Shaping a minibinder against a bacterial thiolase

How does a small protein hold on to a surface that mixes greasy side chains with exposed polar backbone? Covering the first is favorable, but burying the second is costly unless new hydrogen bonds replace those made with water. This is the problem facing a 65-residue minibinder at a site on a thiolase from Pseudomonadota. All structures and outcomes here are computed rather than measured, with each change judged from a predicted interface.

Target sequence: MSTYLPTQLPGPQPDLDDQPFWDFCKARELRIQACADCGKLRHPPMPACPACRSMRTTWRAVPGTGTVFSFTVCHYPAHASLKDVVPYNVSVVLLDGTDDIRIVSNVIDAEPDEIAIGMRVALAWDEVADGQVLPRFRRAP

Starting binder: GEYEVPIFPNYYRPVTMREVDDDLYIVKAPEPVPVDPDEPIEIHLEDRSYRVVRDENGNPVARRR

This is the structural model for those sequences.
């Protein structure tokens, strides 16, 4: 089991709209909210479709691959638990099988200078505090 | 244009920033963006990079490198 960031760092705090996303993550499934009426994917989850305002929703399975869309390198710990792991990255991954769905994650097996925009990455599940499971990414072979 | 900049780890929502004259200004952030002049946050977007510093009013701003 890979652990990129310290277990003392708090995990996500799900809300009513994104709880199903996190529930699927616990089952090691990456699913993106889709409008049940028009099919538009959206992330983060929200109550109404931005295109057609439908409140009907489904959850589409997507491939676990993608590309680095953007990233930051943090040399200062944003939380006290991170003091021994600086520098670390926070990376936006553009998901394959979607037009424009981006998720905020980390590239777990790369030094900051090894990360590049456009780099291929693949899903790596990370179990963190309280049994939460987060989609992280590693460099794709 | 506006950019979604990933600053906070563990699936916080990204910071929304607007580019003006080669700098990025905060439009919306879930939490205050930290600024350390000795260890600035480095942001990489497209073919550009930025460092987060404080402007003359003390507000965080990403300056292009």
């Amino acid at each position: 089991m890979s652990t990129y960031l310290p277990t003392q760092l708090p995990g996500p705090q799900p809300d009513l709209d994104d709880q199903p996303f996190w529930d699927f993550c616990k089952a090691r499934e990456l699913r993106i909210q889709a409008c049940a009426d028009c099919g538009k994917l959206r992330h983060p989850p929200m109550p109404a479709c931005p295109a057609c305002r439908s409140m009907r929703t489904t959850w589409r399975a997507v491939p676990g691959t993608g590309t680095v869309f953007s990233f930051t390198v943090c040399h200062y710990p944003a939380h006290a638990s991170l003091k021994d792991v600086v520098p670390y990255n926070v990376s936006v991954v553009l998901l394959d099988g979607t037009d424009d769905i981006r998720i905020v994650s980390n590239v777990i097996d790369a030094e900051p200078d090894e990360i590049a925009i456009g780099m291929r990455v693949a899903l790596a599940w990370d179990e963190v505090a309280d049994g939460q499971v987060l989609p992280r990414f590693r460099r794709a072979p | 244009g506006e950019y979604e900049v990933p600053i906070f780890p563990n699936y916080y929502r990204p910071v929304t920033m607007r580019e003006v004259d080669d700098d990025l200004y905060i439009v919306k952030a879930p939490e205050p963006v930290p600024v350390d002049p000795d260890e600035p946050i480095e942001i990489h977007l497209e073919d550009r990079s930025y460092r987060v510093v404080r402007d003359e009013n003390g507000n965080p701003v990403a300056r292009r490198r």

At the start, a binder loop running from Pro6 to Pro14 lies across target residues including Leu9, Val90, Val104 and Leu134. A binder strand, Ile41 to His44, pairs with the target strand around Phe71 and Val73. Each variant is made from, and compared with, the best design so far, called the parent sequence.

Q: Binder Pro6 rests on the target's Phe71, Thr72, Val90 and Val92, with a backbone hydrogen bond to Thr72, while binder Ile41 touches target Cys74. What do Pro6Lys and Ile41Leu do together?

A: Predicted affinity decreases sharply, and the binder cannot be placed reliably. A charge among hydrophobic side chains is a plausible cause, though the leucine may contribute.

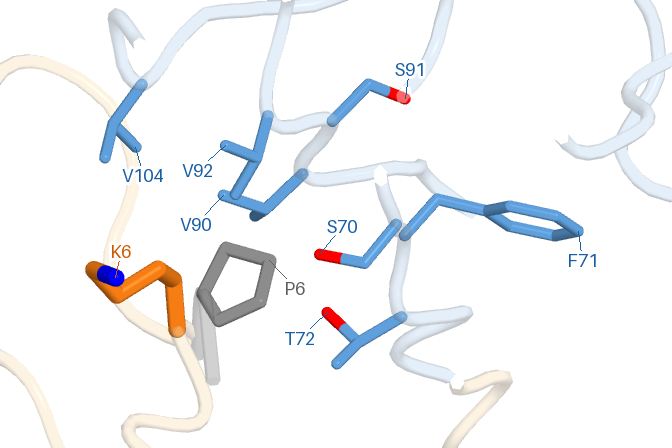
Pro6Lys is shown with the old side chain in gray, the new in orange, and target residues including Phe71, Val90 and Val92 in blue. Each close-up shows one of several predicted models, with close polar atoms joined by dashes; the description keeps to bonds found in a majority of the models.

Q: Binder Phe8 only grazes the target's Val90 and Val104. How does Phe8Leu fare?

A: It is a poorer predicted binder, with no dependable bound position. The ring's slight contacts do not explain the loss.

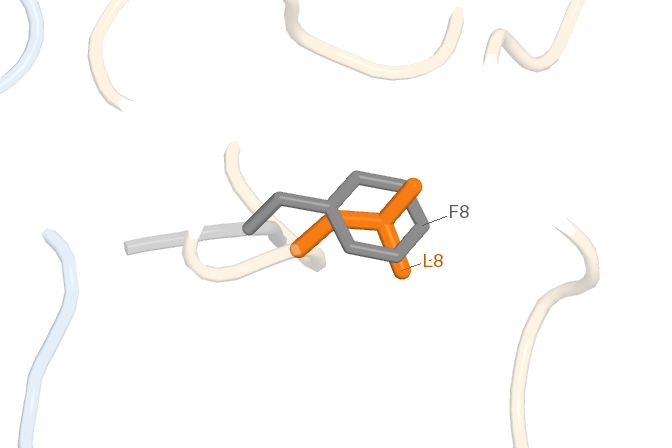
Phe8Leu appears with no target residue near enough to draw.

Q: What if Phe8Met replaces that same lightly engaged ring?

A: Predicted affinity is essentially unchanged, and the parent sequence stays. The methionine reaches target Ala78 and His79, but lost contacts elsewhere, including packing on target Thr72, may cancel any benefit.

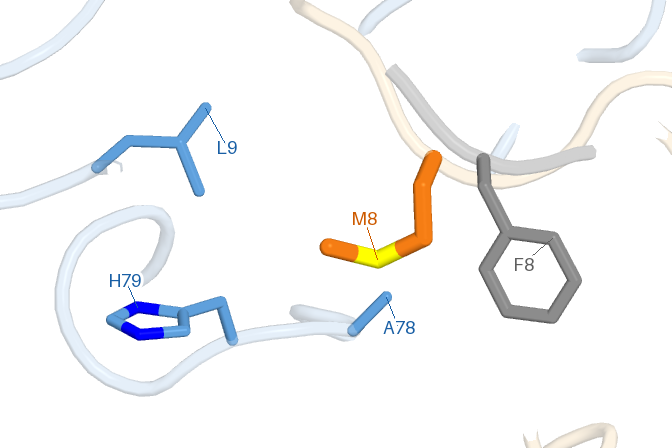
Phe8Met is shown with target Leu9, Ala78 and His79.

Q: Binder His44 lies against target Phe71, and their backbones share a hydrogen bond. What follows from His44Gly?

A: Predicted affinity decreases greatly, leaving the binding mode uncertain. Glycine removes the side chain and loosens the backbone, either of which could undermine strand pairing.

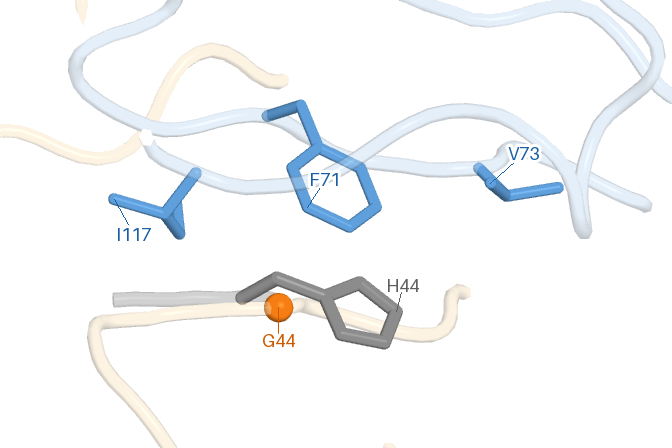
His44Gly is shown with target Phe71, Val73 and Ile117.

Q: Binder Asn10 touches the target's Leu9 and Leu134 and hydrogen bonds to its Arg136 and Pro10 backbone. What about Asn10Asp, combined with His44Ile beside target Phe71?

A: This variant is a much poorer predicted binder and finds no convincing placement. Aspartate lacks the amide that donates a hydrogen bond to a backbone carbonyl, but either change could be responsible.

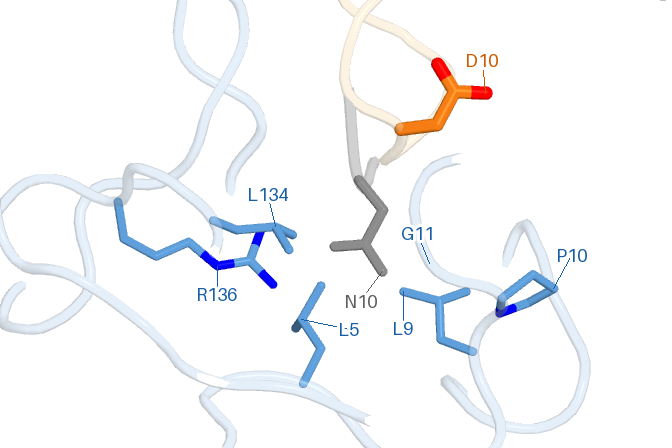
Asn10Asp is shown with target Pro10, Leu134 and Arg136.

Q: Just before the binder's pairing strand, Glu39 leans on target His75. What happens when Glu39Lys reverses its charge?

A: Predicted affinity increases greatly, and this becomes the parent sequence. Lys39 touches both His75 and Tyr76 of the target. Binder Pro40 gains packing and a backbone hydrogen bond with that histidine, while binder Glu42 lets go of it. The gain may come from extending the backbone pairing.

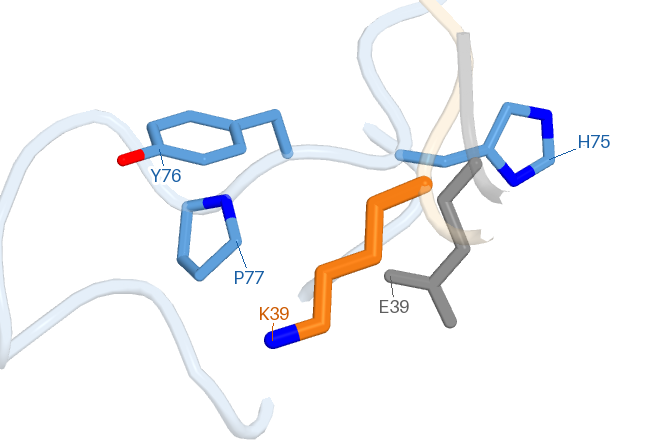
Glu39Lys is shown with target His75, Tyr76 and Pro77.

Q: In the binder strand, Ile43 now makes only glancing contact with target Phe71 and Thr72. What does Ile43Gln do?

A: There is a large decrease in predicted affinity, and no trustworthy complex emerges. Branched, hydrophobic isoleucine favors strands, so it may matter by keeping this segment in shape.

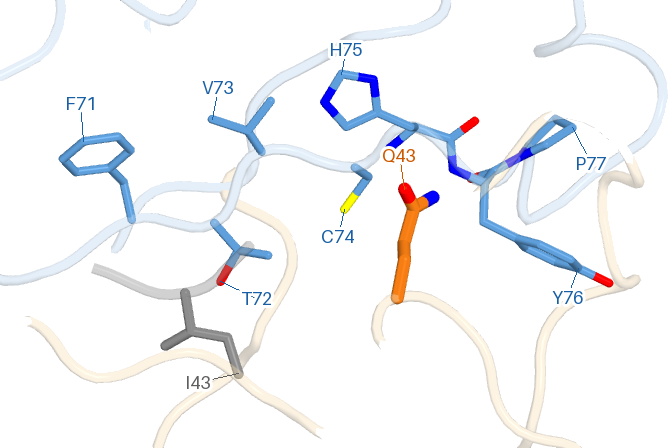
Ile43Gln, laid onto the earlier design's pose, is shown with target Phe71 through Pro77.

Q: Binder Tyr12 sits against target His43 and Pro44. How does Tyr12Leu fare alongside Ile43Asn, at the binder strand position just examined?

A: The pair gives a far poorer predicted binder whose placement is unresolved. A second polar replacement for Ile43 fits the idea of a structural role, although losing the tyrosine may also count.

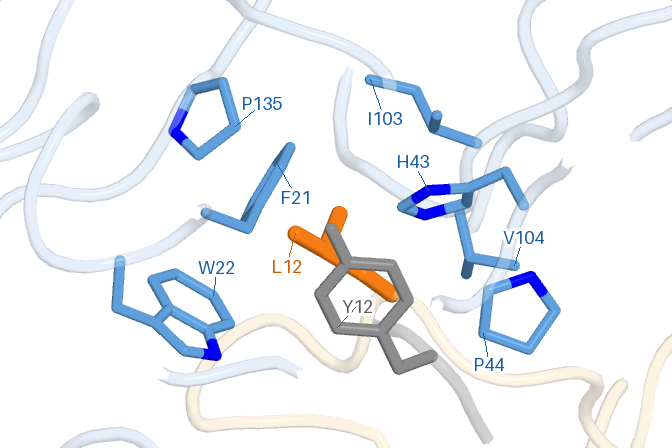
Tyr12Leu is shown with target Trp22, His43 and Pro44.

Q: Binder Phe8 still just brushes target Val90 and Val104. What comes of Phe8Arg?

A: It is a much better predicted binder and takes over as the parent sequence. Arg8 lies against target Ala78, the backbone of binder Ile7 hydrogen bonds to target Tyr88, and binder Pro9 reaches target Leu82. No salt bridge appears, so the benefit may lie in how the surrounding loop settles.

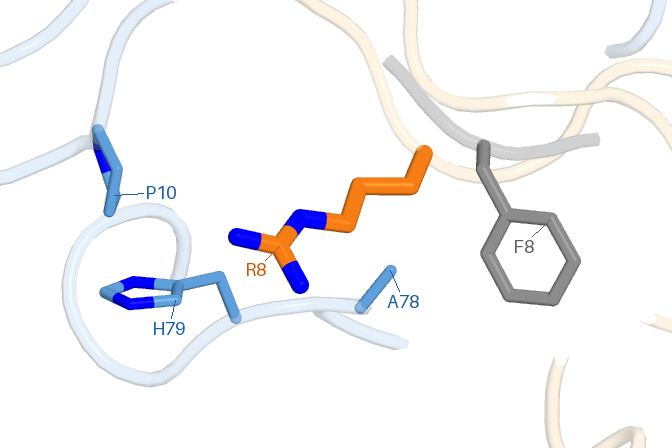
Phe8Arg is shown with target Pro10, Ala78 and His79.

Q: In this parent sequence, binder Tyr12 has no consistent partner on the target. What does Tyr12Gln bring?

A: Predicted affinity decreases. The glutamine touches the target's Trp22 and Val104 and hydrogen bonds to its His43 and Val104 backbone. However, the recently gained contacts with target Tyr88 and Leu82 disappear, suggesting that the loop gives up more than it gets.

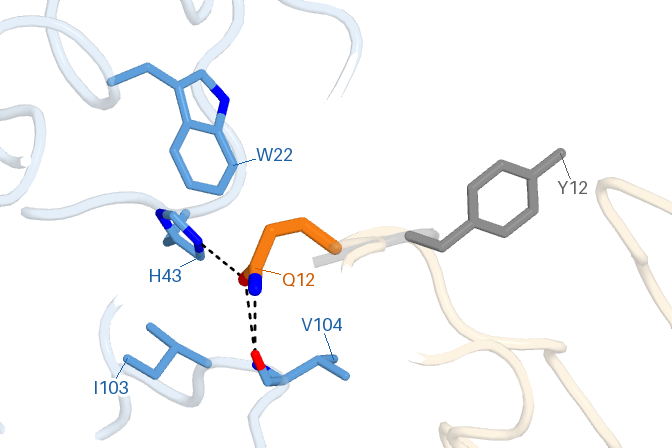
Tyr12Gln, with the old binder laid onto the new pose, is shown with target Trp22, His43 and Val104.

Q: Binder Asn10 still bridges the target's Pro10 backbone and Arg136, beside its Leu9 and Leu134. What is the effect of Asn10Phe?

A: A much poorer predicted binder results. The ring keeps only the Leu134 contact, and binder Pro9 leaves target Val90. Hydrophobic bulk apparently cannot replace the amide's hydrogen bonds.

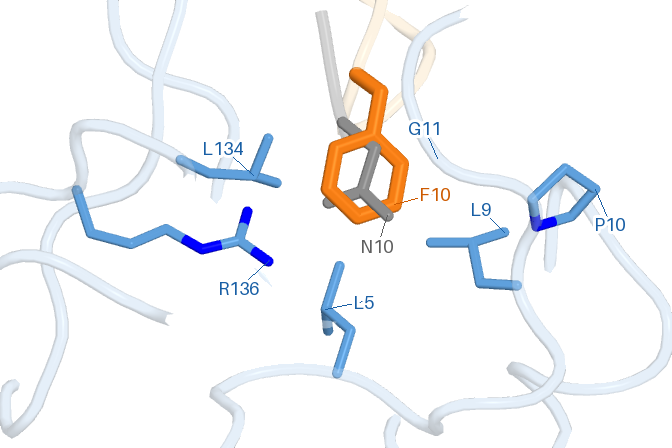
Asn10Phe is shown with target Leu9, Pro10, Leu134 and Arg136.

Q: Next in the binder loop, Tyr11 rests on target Trp22. Where does Tyr11Pro lead?

A: Predicted affinity decreases. The proline makes no lasting target contact, although binder Arg8 gains a hydrogen bond to the backbone of target Ala78. Lost aromatic packing or a constrained backbone could account for the result.

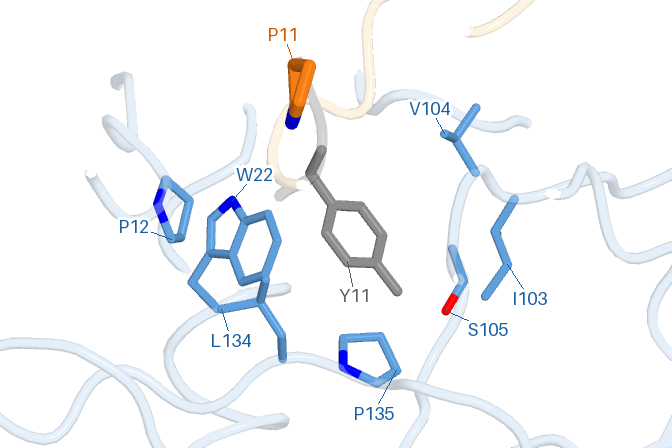
Tyr11Pro is shown with target Trp22, Val104 and Leu134.

Q: Suppose Asn10Pro replaces the binder amide that links target Pro10 and Arg136. What then?

A: The variant is a poorer predicted binder. The new proline lies against target Val104, Ser105 and Asn106, without the amide's hydrogen bonds. The binder loop also loses its bond to target Tyr88 and some packing on target Leu5 and Val90, so it probably sits less well.

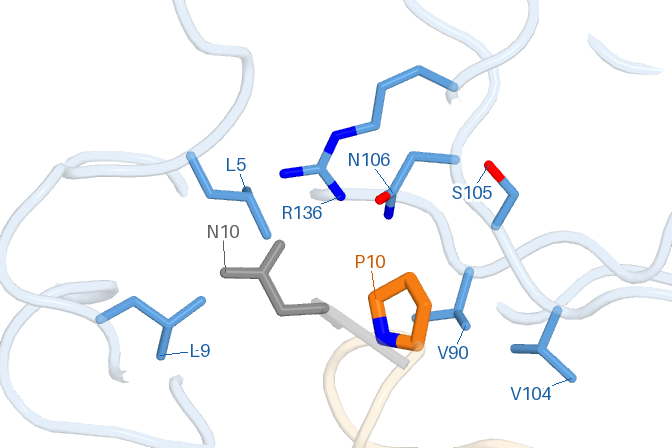
Asn10Pro is shown with target Val104, Ser105 and Asn106.

Q: Binder Pro6 now covers the target's Val90, Val92 and Val104 and bonds through its backbone to Thr72. Binder Glu42 pairs with the backbone of target Val73. What do Pro6Phe and Glu42Ile do?

A: Predicted affinity increases, and both changes enter the parent sequence. Each position keeps its partners, while binder Asn10 adds contact with target Gly11, and binder Ile41 with target Tyr76. Phenylalanine may cover the valines more fully and isoleucine may steady the strand, but their contributions cannot be separated.

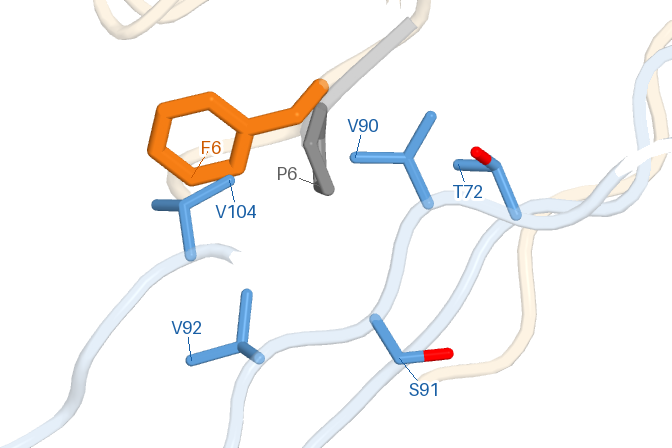
Pro6Phe is shown with target Thr72, Val90, Val92 and Val104.

Q: Binder Arg8 touches target Ala78. What happens if Arg8Phe restores the original residue in this setting?

A: Predicted affinity decreases. The ring also reaches Ala78, but binder Pro9 loses target Val90, and the loop's contacts with target Gly11 and Pro12 are lost or rearranged. Since methionine reaches Ala78 too without a gain, that contact alone is unlikely to explain arginine's advantage.

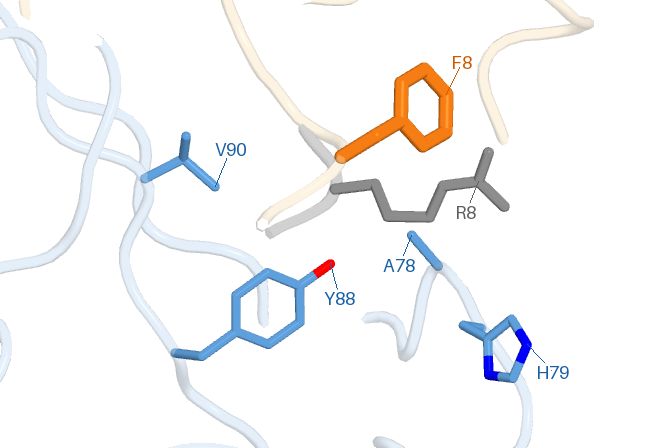
Arg8Phe is shown with target Ala78, His79, Tyr88 and Val90.

Q: Binder Phe6 lies on the target's valine patch, while binder Ile7 touches target Cys74 and bonds through its backbone to target Tyr88. How do Phe6Tyr and Ile7Ala fare?

A: They make a far poorer predicted binder. Tyr6 moves to target Cys74, Ala7 hardly meets the valines, and binder Val5 takes over the bond to target Thr72. The loop seems to slip by one residue, leaving the patch poorly covered.

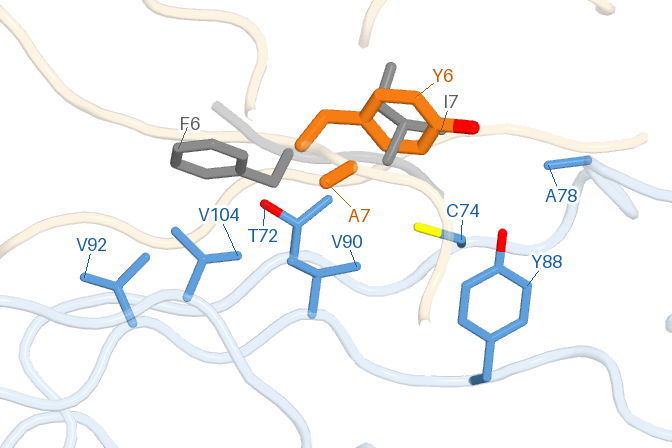
Phe6Tyr and Ile7Ala are shown with target Thr72, Cys74, Tyr88 and Val90.

Q: From those same contacts with the target's valines, Cys74 and Tyr88, what if Phe6Tyr comes with Ile7Leu?

A: Predicted affinity decreases, and the parent sequence stands. Both positions keep their partners and Leu7 adds target Thr72, but binder Ile41 loses target Cys74. The milder loss than with alanine suggests that bulk at position 7 holds the loop in register. The remaining cost could come from tyrosine's hydroxyl or leucine's shape.

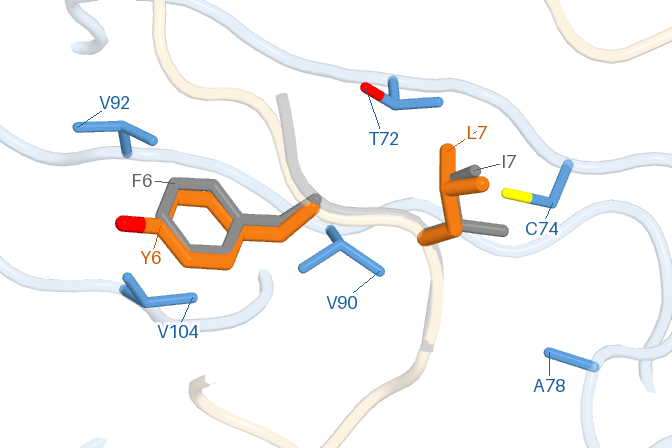
Phe6Tyr and Ile7Leu are shown with target Thr72, Cys74, Val90 and Val92.

The best design overall carries Pro6Phe, Phe8Arg, Glu39Lys and Glu42Ile. It is a far better predicted binder than the starting design, and its interface is modelled with confidence.

Final binder: GEYEVFIRPNYYRPVTMREVDDDLYIVKAPEPVPVDPDKPIIIHLEDRSYRVVRDENGNPVARRR

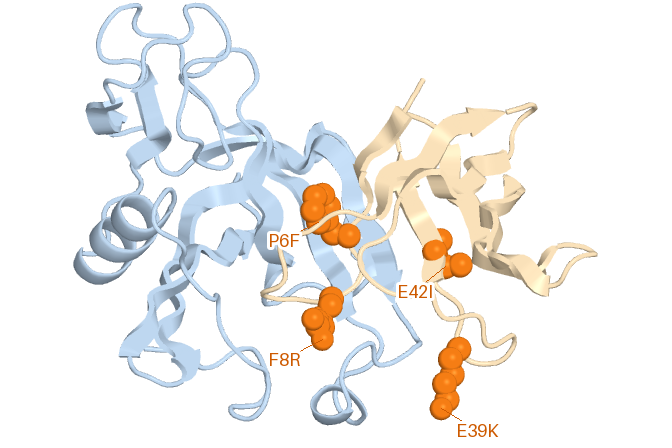
The final complex shows the target in pale blue and the binder in pale orange, with side chains that differ from the start as orange spheres.

In the binder loop, the predictions favor a nonpolar residue at position 6 over target Val90, Val92 and Val104, with phenylalanine in the best design. They also favor a bulky hydrophobic residue at 7 beside target Cys74, arginine at 8, and asparagine at 10 to link the target's Pro10 backbone and Arg136. Binder Pro9 packs broadly, though no variant tests it, and the tyrosines at 11 and 12 fare better than their replacements.

Along the binder strand, the predictions favor backbone pairing with target Phe71, Val73 and His75, supported by lysine at binder position 39, isoleucines at 41 to 43 and histidine at 44. They argue against a polar amide at 43, glycine at 44, phenylalanine at 10, proline at 10 or 11 and, less certainly, lysine at 6 or alanine at 7. A residue that scarcely touches the target may still be needed, and a new contact is of doubtful value if it unseats the loop around it.